Minibinder variants against Halobacillus thiamine phosphate synthase

Target, thiamine phosphate synthase from Halobacillus: MEFHVVSNGYWPIKQFSDKIAPLYGGEVFFHIREKQKTAKEISLGIFEMRERGVAPERIVINDRADIAHCFGSGGVQLSNQSLSVTDVRHYFPSLRVGKSVHSINEAQQAENEGADYVMFGHIYSTFSKPGKEPQGLKGLADLTDSVTLPVIAIGGIKPEHASEIRRAGATGIAAISGLLDADDAVKRYQSYKKGWCSR

Starting binder: HHNYPGYPSYKVKIGGVEIELIKLGDEWAVILKIRNKGGVVVYDEEFKVPRSKLKVTIYNVLMKYVESPDLVEKVMEFVAEVVDPI

Predicted structure:
């Protein structure tokens, strides 16, 4: 199971870093998704993680390939608001590129442009707005059948869902509150792993 | 209800917290009402903030007036999804 932890955007970066620090020795990917923070604040987050022994390939920066490149992060997560996968691969060839997608067509385009993986969600209902329906397990299965690259599922996924996500063909899970709200981040991560390995 | 007809509006009630977010362009209006466990209104304000301070400002109010950390986190999930959807 590939596991991705995503920052919530309202904690100071140090609070996020301190919460997830017990996971730094594991096989976890850490996303700095901080649309309301400056480039300088984001770069200090990278520096802090790297000082504490996080390998560059485990640090993913949302949107800002330039910050990832300049400050020693190994990955970038792109949205439809970001530079294209094609451009990022051309100008920042050392970065691992994830693309956030919401349809089969977007996932296939990301694959054709050479993305290293896609992130797909929301799988389950959260406190969502009117007119925005979750993708569901069927949507996930249809998406994983449509591409050959790794698919990371996100949105409302709890440990008890993890086996269904694996059976739908996902390579892994991303969590924001599903990990960050836990009193014990290691225990919660182990619950996702246990759920993933069940049945 | 709000004084901002025609603007995108997002509202939820979770436990004792009622919150409405209205997108006014570069700013957001927030209508936030908080009741304690006894049902007493302990916070009832409307304010405007830049998008860059929206999540932090709401979080700080919730941490001051909401007794349950779980309730704070549930409300902040709503706020984050409205402002910065995945």
């Amino acid at each position: 199971m590939e596991f991705h932890v995503v920052s919530n955007g309202y904690w100071p970066i140090k609070q996020f870093s301190d919460k997830i620090a017990p996971l730094y020795g594991g096989e976890v990917f850490f996303h700095i998704r901080e649309k309301q923070k400056t480039a300088k604040e984001i770069s200090l987050g990278i520096f802090e993680m790297r000082e504490r022994g996080v390998a560059p390939e485990r640090i993913v920066i949302n949107d800002r390939a330039d910050i990832a490149h300049c400050f020693g992060s190994g990955g970038v997560q792109l949205s439809n608001q970001s530079l294209s996968v094609t451009d990022v691969r051309h100008y920042f060839p050392s970065l691992r590129v994830g693309k956030s997608v919401h349809s089969i067509n977007e996932a296939q385009q990301a694959e054709n442009e050479g993305a290293d993986y896609v992130m797909f969600g929301h799988i389950y209902s959260t406190f969502s707005k009117p007119g925005k329906e979750p993708q569901g397990l069927k949507g996930l299965a249809d998406l994983t059948d449509s591409v050959t690259l790794p698919v990371i599922a996100i949105g409302g996924i709890k440990p008890e869902h993890a086996s269904e996500i694996r059976r739908a063909g996902a390579t892994g899970i991303a969590a924001i509150s599903g990990l960050l709200d836990a009193d014990d981040a290691v225990k919660r991560y182990q619950s996702y792993k246990k759920g993933w390995c069940s049945r | 209800h709000h004084n901002y007809p025609g603007y995108p509006s997002y509202k939820v009630k979770i436990g004792g917290v009622e919150i409405e977010l209205i997108k006014l362009g570069d700013e957001w209006a927030v209508i936030l009402k908080i009741r304690n466990k006894g049902g007493v209104v302990v916070y009832d304000e409307e304010f405007k903030v830049p998008r860059s301070k929206l999540k932090v400002t709401i979080y700080n109010v919730l941490m001051k007036y909401v007794e349950s950390p779980d309730l704070v986190e549930k409300v902040m999930e709503f706020v984050a999804e409205v402002v910065d959807p995945i």

All structures and all changes in binding were computed predictions, not measurements.

1. The first mutant combined K74E, in the binder's second helix, with I86A, at its C-terminus, and the predicted effect was negative. One edit reversed a charge and the other trimmed a branched hydrophobic side chain to a methyl group. Neither the start nor the mutant could be placed reliably on the target, so no contacts were available to explain the result. The starting design remained the current lead.

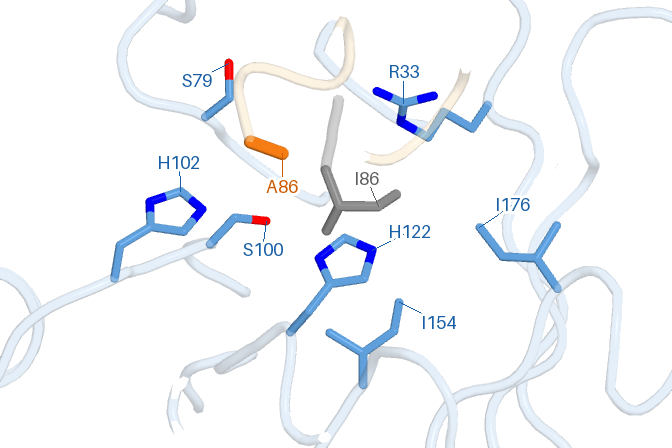
The I86A site, with the old side chain in gray, the new one in orange and target residues in blue, including Arg33, His102, Ile154 and Ile176. Each close-up shows one of several predicted models, with close polar atoms joined by dashes; the text follows the consensus of the predictions, so the two can differ.

2. E73L, in the second helix, was predicted to diminish binding. It exchanged a carboxylate for a hydrophobic side chain, but the binder's position on the target was still uncertain and the cause could not be traced. Binder Glu73 was retained.

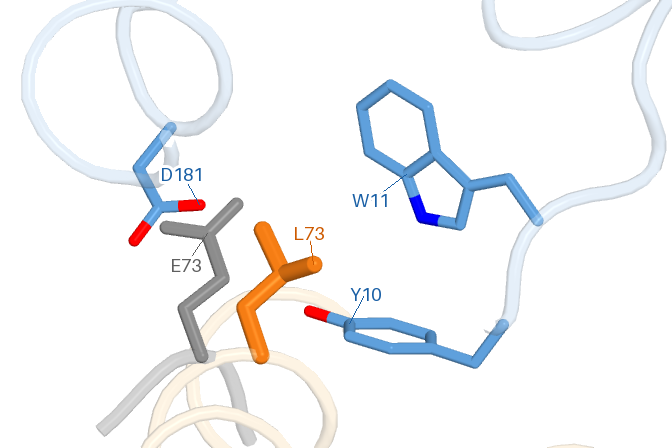
E73L shown with target Tyr10, Trp11 and Asp181.

3. With S52I in the first helix and D70K in the second, the modelled interaction got stronger. The binder now took up a well-defined position, with its Ile52 resting against target Lys35 and Gln36 and its Lys70 forming a salt bridge to target Asp183. Isoleucine offers more nonpolar surface than serine, and lysine complements an acid that aspartate would tend to repel. Either could have helped, but they were not tested separately. This mutant became the current lead.

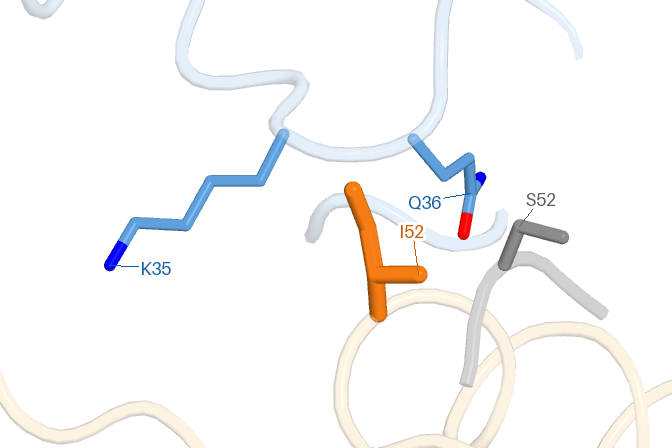
S52I beside target Lys35 and Gln36.

4. The pair E73H and E81H, both in the second helix, was computed to be unfavorable. Binder Glu73 had hydrogen-bonded to target Tyr10 and Trp11 while lying near the like-charged Asp181; His73 bonded to Asp181 instead. Binder Glu81 had touched target His122, hydrogen-bonded to Thr126 and made a backbone hydrogen bond with Lys129, whereas His81 only lay against His122 and Phe127. The salt bridge from binder Lys70 also disappeared. The lost polar contacts probably outweighed the new one, though the share of each edit was unclear. Both were dropped.

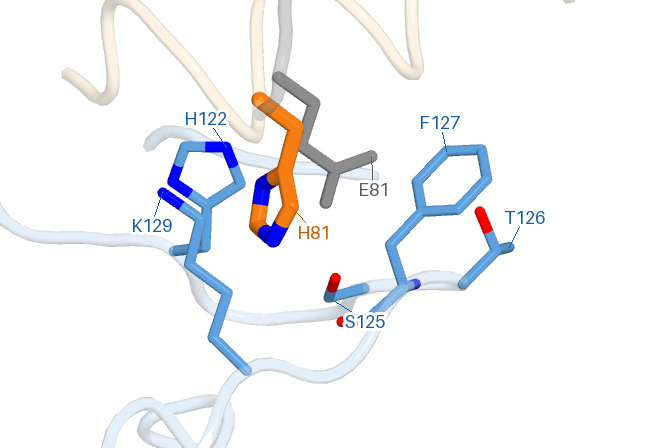
E81H with target His122, Ser125, Thr126, Phe127 and Lys129.

5. G15E, in a loop, and A80M, in the second helix, were together predicted to be tolerated, leaving binding about the same. Binder position 15 made no lasting contact with either residue in place. Met80 reached target Asn8, Tyr10 and Ile176, which alanine had not, but binder Glu73 lost its hydrogen bonds to Tyr10 and Trp11. The gains and losses may have cancelled, and the current lead was unchanged.

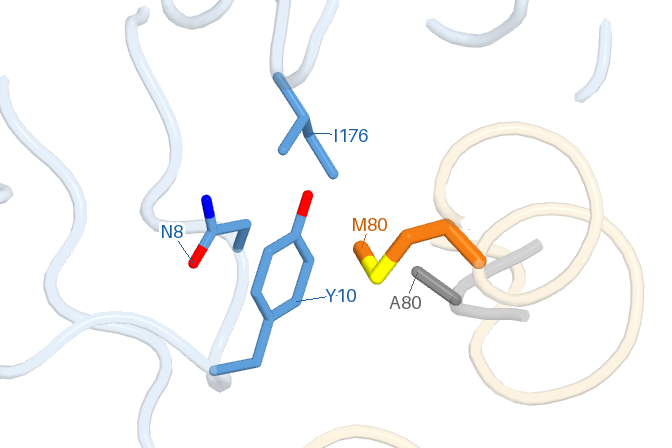
A80M among target Asn8, Tyr10 and Ile176.

6. The next mutant carried E81V along with D84L, in the C-terminal loop, and the modelled interaction got much weaker. In the current lead, binder Asp84 formed salt bridges with target Arg33 and Lys35, while Glu81 hydrogen-bonded to the target loop bearing Thr126 and Lys129. With both acids replaced, the binder no longer had a dependable placement. Valine and leucine cannot pair with charges or hydrogen-bond through their side chains, a likely reason for the decline. Neither edit was kept.

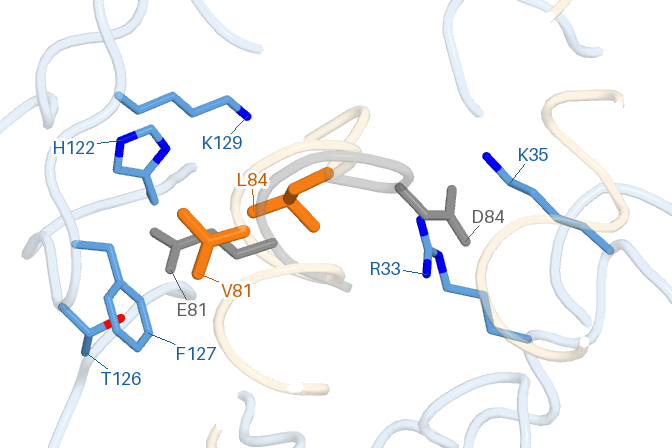
E81V and D84L with target Arg33, Lys35, His122, Thr126, Phe127 and Lys129.

7. For D84E, the predicted effect was roughly neutral. The longer acid only grazed target Arg33 and Lys132, in place of the salt bridges made by aspartate, and binder Ile86 lost its packing against target Arg33 and Ile176. Binder Glu81 traded a backbone hydrogen bond with target Lys129 for one with Thr126. That these shifts cost so little suggested that a negative charge near this basic patch might matter more than exact pairing. The current lead kept Asp84.

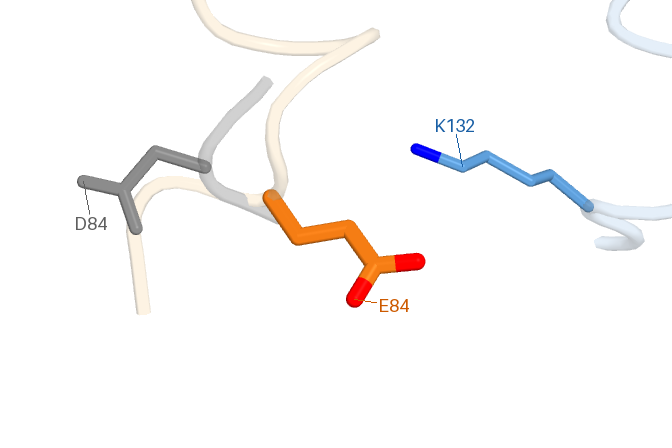
D84E near target Lys132, with the old binder superimposed on the new pose.

8. D84F alone was predicted to be severely damaging. An aromatic ring replaced the carboxylate that had paired with target Arg33 and Lys35, and no reliable binding mode remained. This isolated position 84 as sensitive. Taken with the leucine and glutamate mutants, it implied that the basic patch accepted an acid of either length but was poorly suited to a hydrophobic group. The edit was discarded.

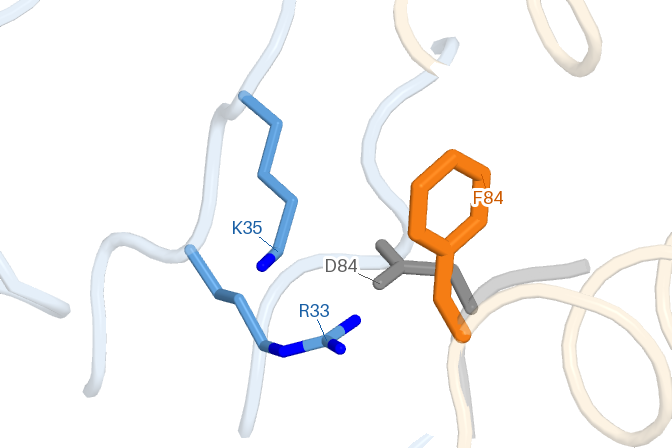
D84F alongside target Arg33 and Lys35.

9. Combining I14F, in the first strand, with I86D was predicted to diminish binding. Binder Phe14 lay against target Phe127, which Ile14 had only brushed. Binder Ile86 had packed against target Arg33, Ile154 and Ile176; Asp86 kept the backbone hydrogen bond to His102 and gained a salt bridge to Arg33, but gave up the contact with the isoleucines. Binder Asp84 also stopped packing against target Lys35. Lost hydrophobic contact was a plausible cause, although an effect of I14F could not be excluded. The current lead stood.

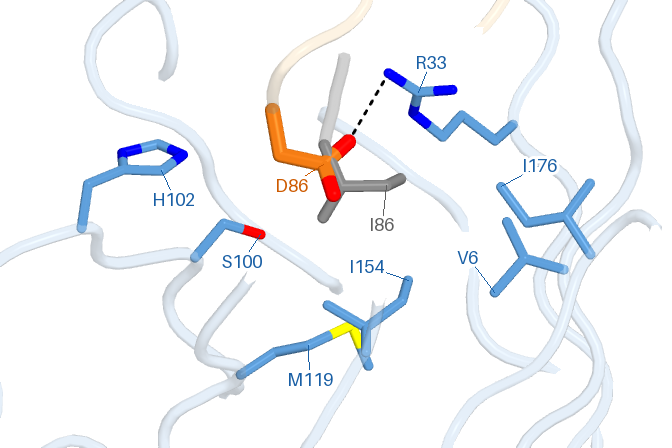
I86D with surrounding target residues, including Arg33, His102, Met119, Ile154 and Ile176.

10. V12S, in the first strand, and E77Y, in the second helix, had a negative predicted effect. Binder Val12 had made only glancing contact with target Phe127. Binder Glu77 had packed against that ring and hydrogen-bonded to target Ser177, despite lying near the acidic Asp181. The mutant's placement was too uncertain for its contacts to be read, so a poor fit of the bulky tyrosine remained just one possibility, as did disturbance of the strand by serine. Neither edit was carried forward.

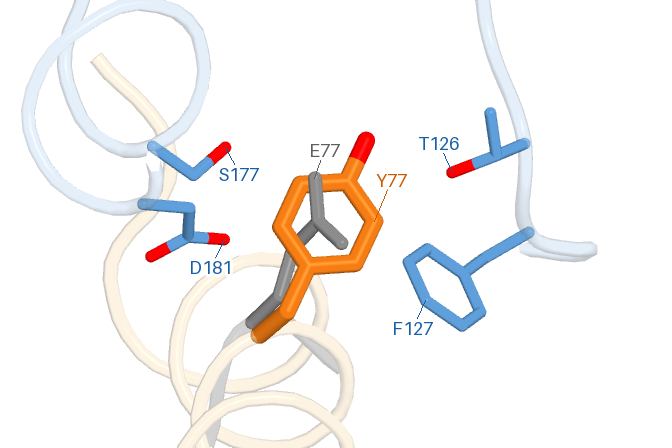
E77Y with target Thr126, Phe127, Ser177 and Asp181.

11. R51E, in the first helix, was predicted to boost binding. Binder Arg51 had held a positive charge close to target Lys35, while Glu51 made only light contact with Gln36. No new salt bridge appeared, so relief of charge repulsion was the likeliest explanation. This mutant became the current lead.

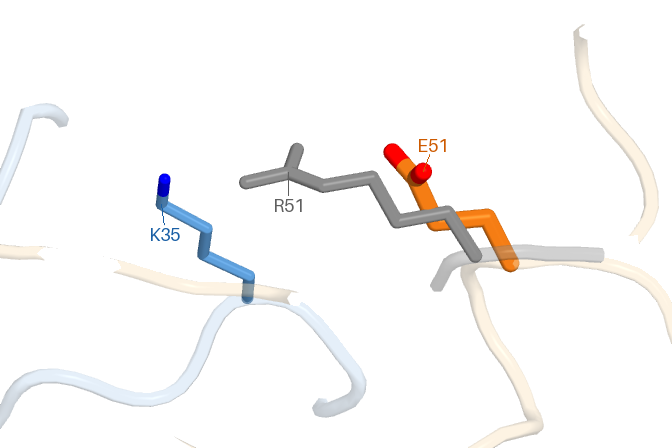
R51E shown with target Lys35.

12. K53N and E73Q together were computed to be favorable. Binder position 53 only skimmed target Gln36, before and after. Gln73 gave up the hydrogen bonds of Glu73 to target Tyr10 and Trp11 and settled against Asp181 without a charge conflict. Elsewhere, binder Glu77 was no longer close to Asp181, Ile86 gained contact with target Met119, and Val82 lost a backbone hydrogen bond to target Lys129. Less repulsion near Asp181 may have helped, but leucine and histidine had also removed the charge at position 73 in mutants that fared worse. Any benefit there might therefore depend on glutamine itself or on the surrounding sequence, and K53N could also have contributed. Both edits entered the current lead.

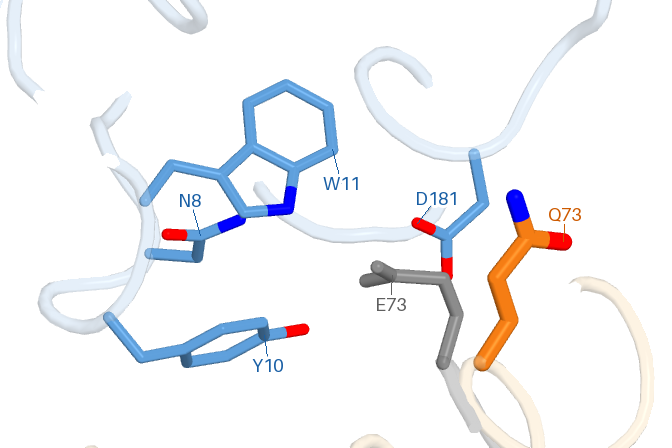
E73Q with target Asn8, Tyr10, Trp11 and Asp181.

13. The modelled interaction got weaker with E77N. Binder Asn77 hydrogen-bonded to target Asp181, but lacked the packing against Phe127 and the hydrogen bond to Ser177 that glutamate had provided. Binder Tyr10 and Glu81 also lost contact with target Lys129 and Ser125, respectively, while binder Val56 gained contact with target Gln36. Together with the tyrosine mutant, this suggested that the site suited the reach and slender shape of glutamate. Glu77 stayed.

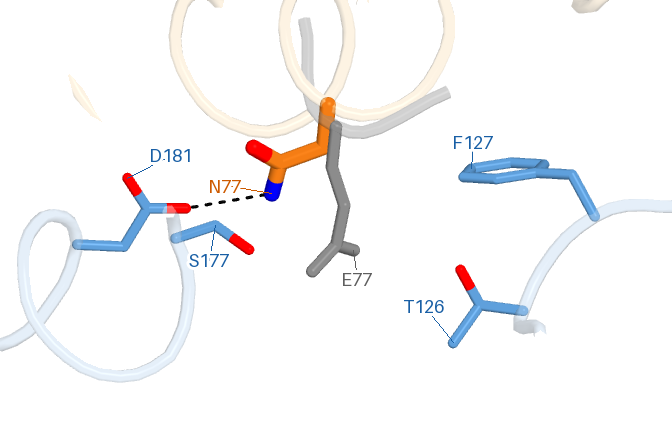
E77N beside target Thr126, Phe127, Ser177 and Asp181.

14. L54A, in the first helix, was predicted to be advantageous. Neither side chain made persistent contact with the target, so direct contacts did not explain the gain. Binder Val56 and Asp84 picked up packing against target Gln36 and Lys35, respectively, while Glu81 lost contacts with target Ser125 and Thr126, and Ile86 with target Met119. The smaller residue may have let the helix settle differently. The edit was kept.

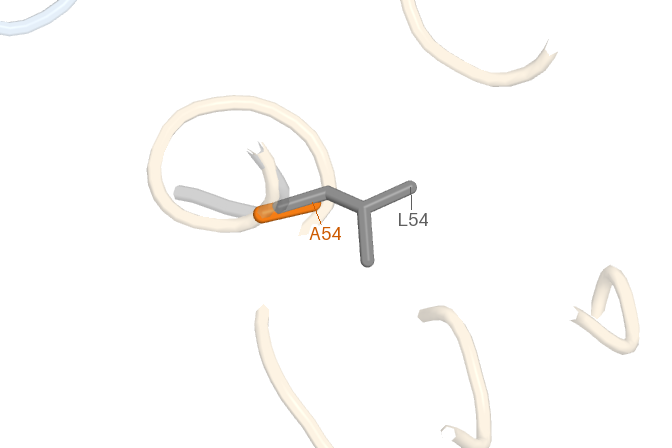
L54A, with no target residue near enough to be drawn.

15. M76S, in the second helix, was computed to be unfavorable. Binder Met76 had lain against target Tyr10, which the short, polar serine scarcely reached. Binder Tyr59 also lost its packing against target Trp11, Lys70 its salt bridge to target Asp183, and Glu81 its backbone hydrogen bond to target Lys129. The long nonpolar side chain probably both covered the tyrosine and helped seat the wider interface. Met76 was retained.

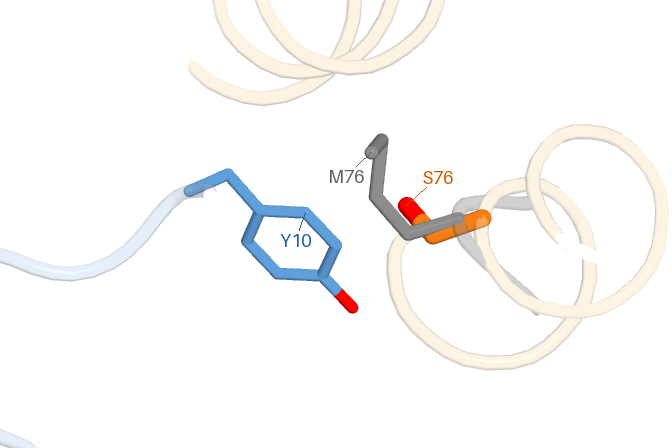
M76S next to target Tyr10.

The best design overall was mutant 14, which carried R51E, S52I, K53N, L54A, D70K and E73Q. Its predicted binding was far stronger than that of the start, and its interface was modelled with confidence.

Final binder: HHNYPGYPSYKVKIGGVEIELIKLGDEWAVILKIRNKGGVVVYDEEFKVPEINAKVTIYNVLMKYVESPKLVQKVMEFVAEVVDPI

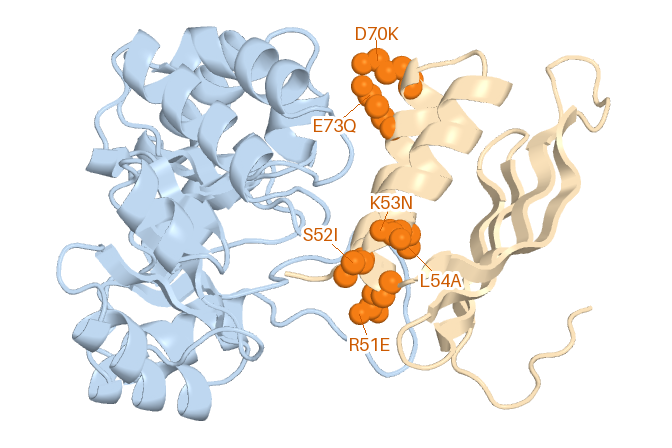
The whole final complex, with the target in pale blue, the binder in pale orange and the side chains that differ from the start as orange spheres.

For this target, the predictions favored a binder whose charges complemented the local surface. The clearest need was an acid at binder position 84, facing target Arg33 and Lys35: aspartate and glutamate both served, whereas mutants with hydrophobic residues there fared far worse. Glutamate was likewise preferred to arginine at position 51, near target Lys35. Opposite the acidic target residues Asp181 and Asp183, the favored designs carried a neutral Gln73 and a positive Lys70, although each arrived with a partner edit. Binder Glu77 and Glu81 were best left in place, the former reaching target Phe127 and Ser177, and the latter bonding to Ser125, Thr126 and Lys129 in the final model.

The predictions also favored nonpolar contact with the target's aromatic and aliphatic side chains. Binder Met76, Val56 and Tyr59 covered target Tyr10, with Tyr59 extending to Trp11. Binder Ile14 and Phe78 met target Phe127, and binder Ile86 lay against target Ile154 and Ile176. Of these, only Met76 was tested by a lone edit. Away from direct contact, alanine was preferred to leucine at position 54. The models argued against placing a positive charge at position 51 or a hydrophobic group at 84, and against shortening the side chains at 76 and 77. More tentatively, they also argued against giving up the hydrogen bonds of Glu81 or trading the packing of Ile86 for a salt bridge.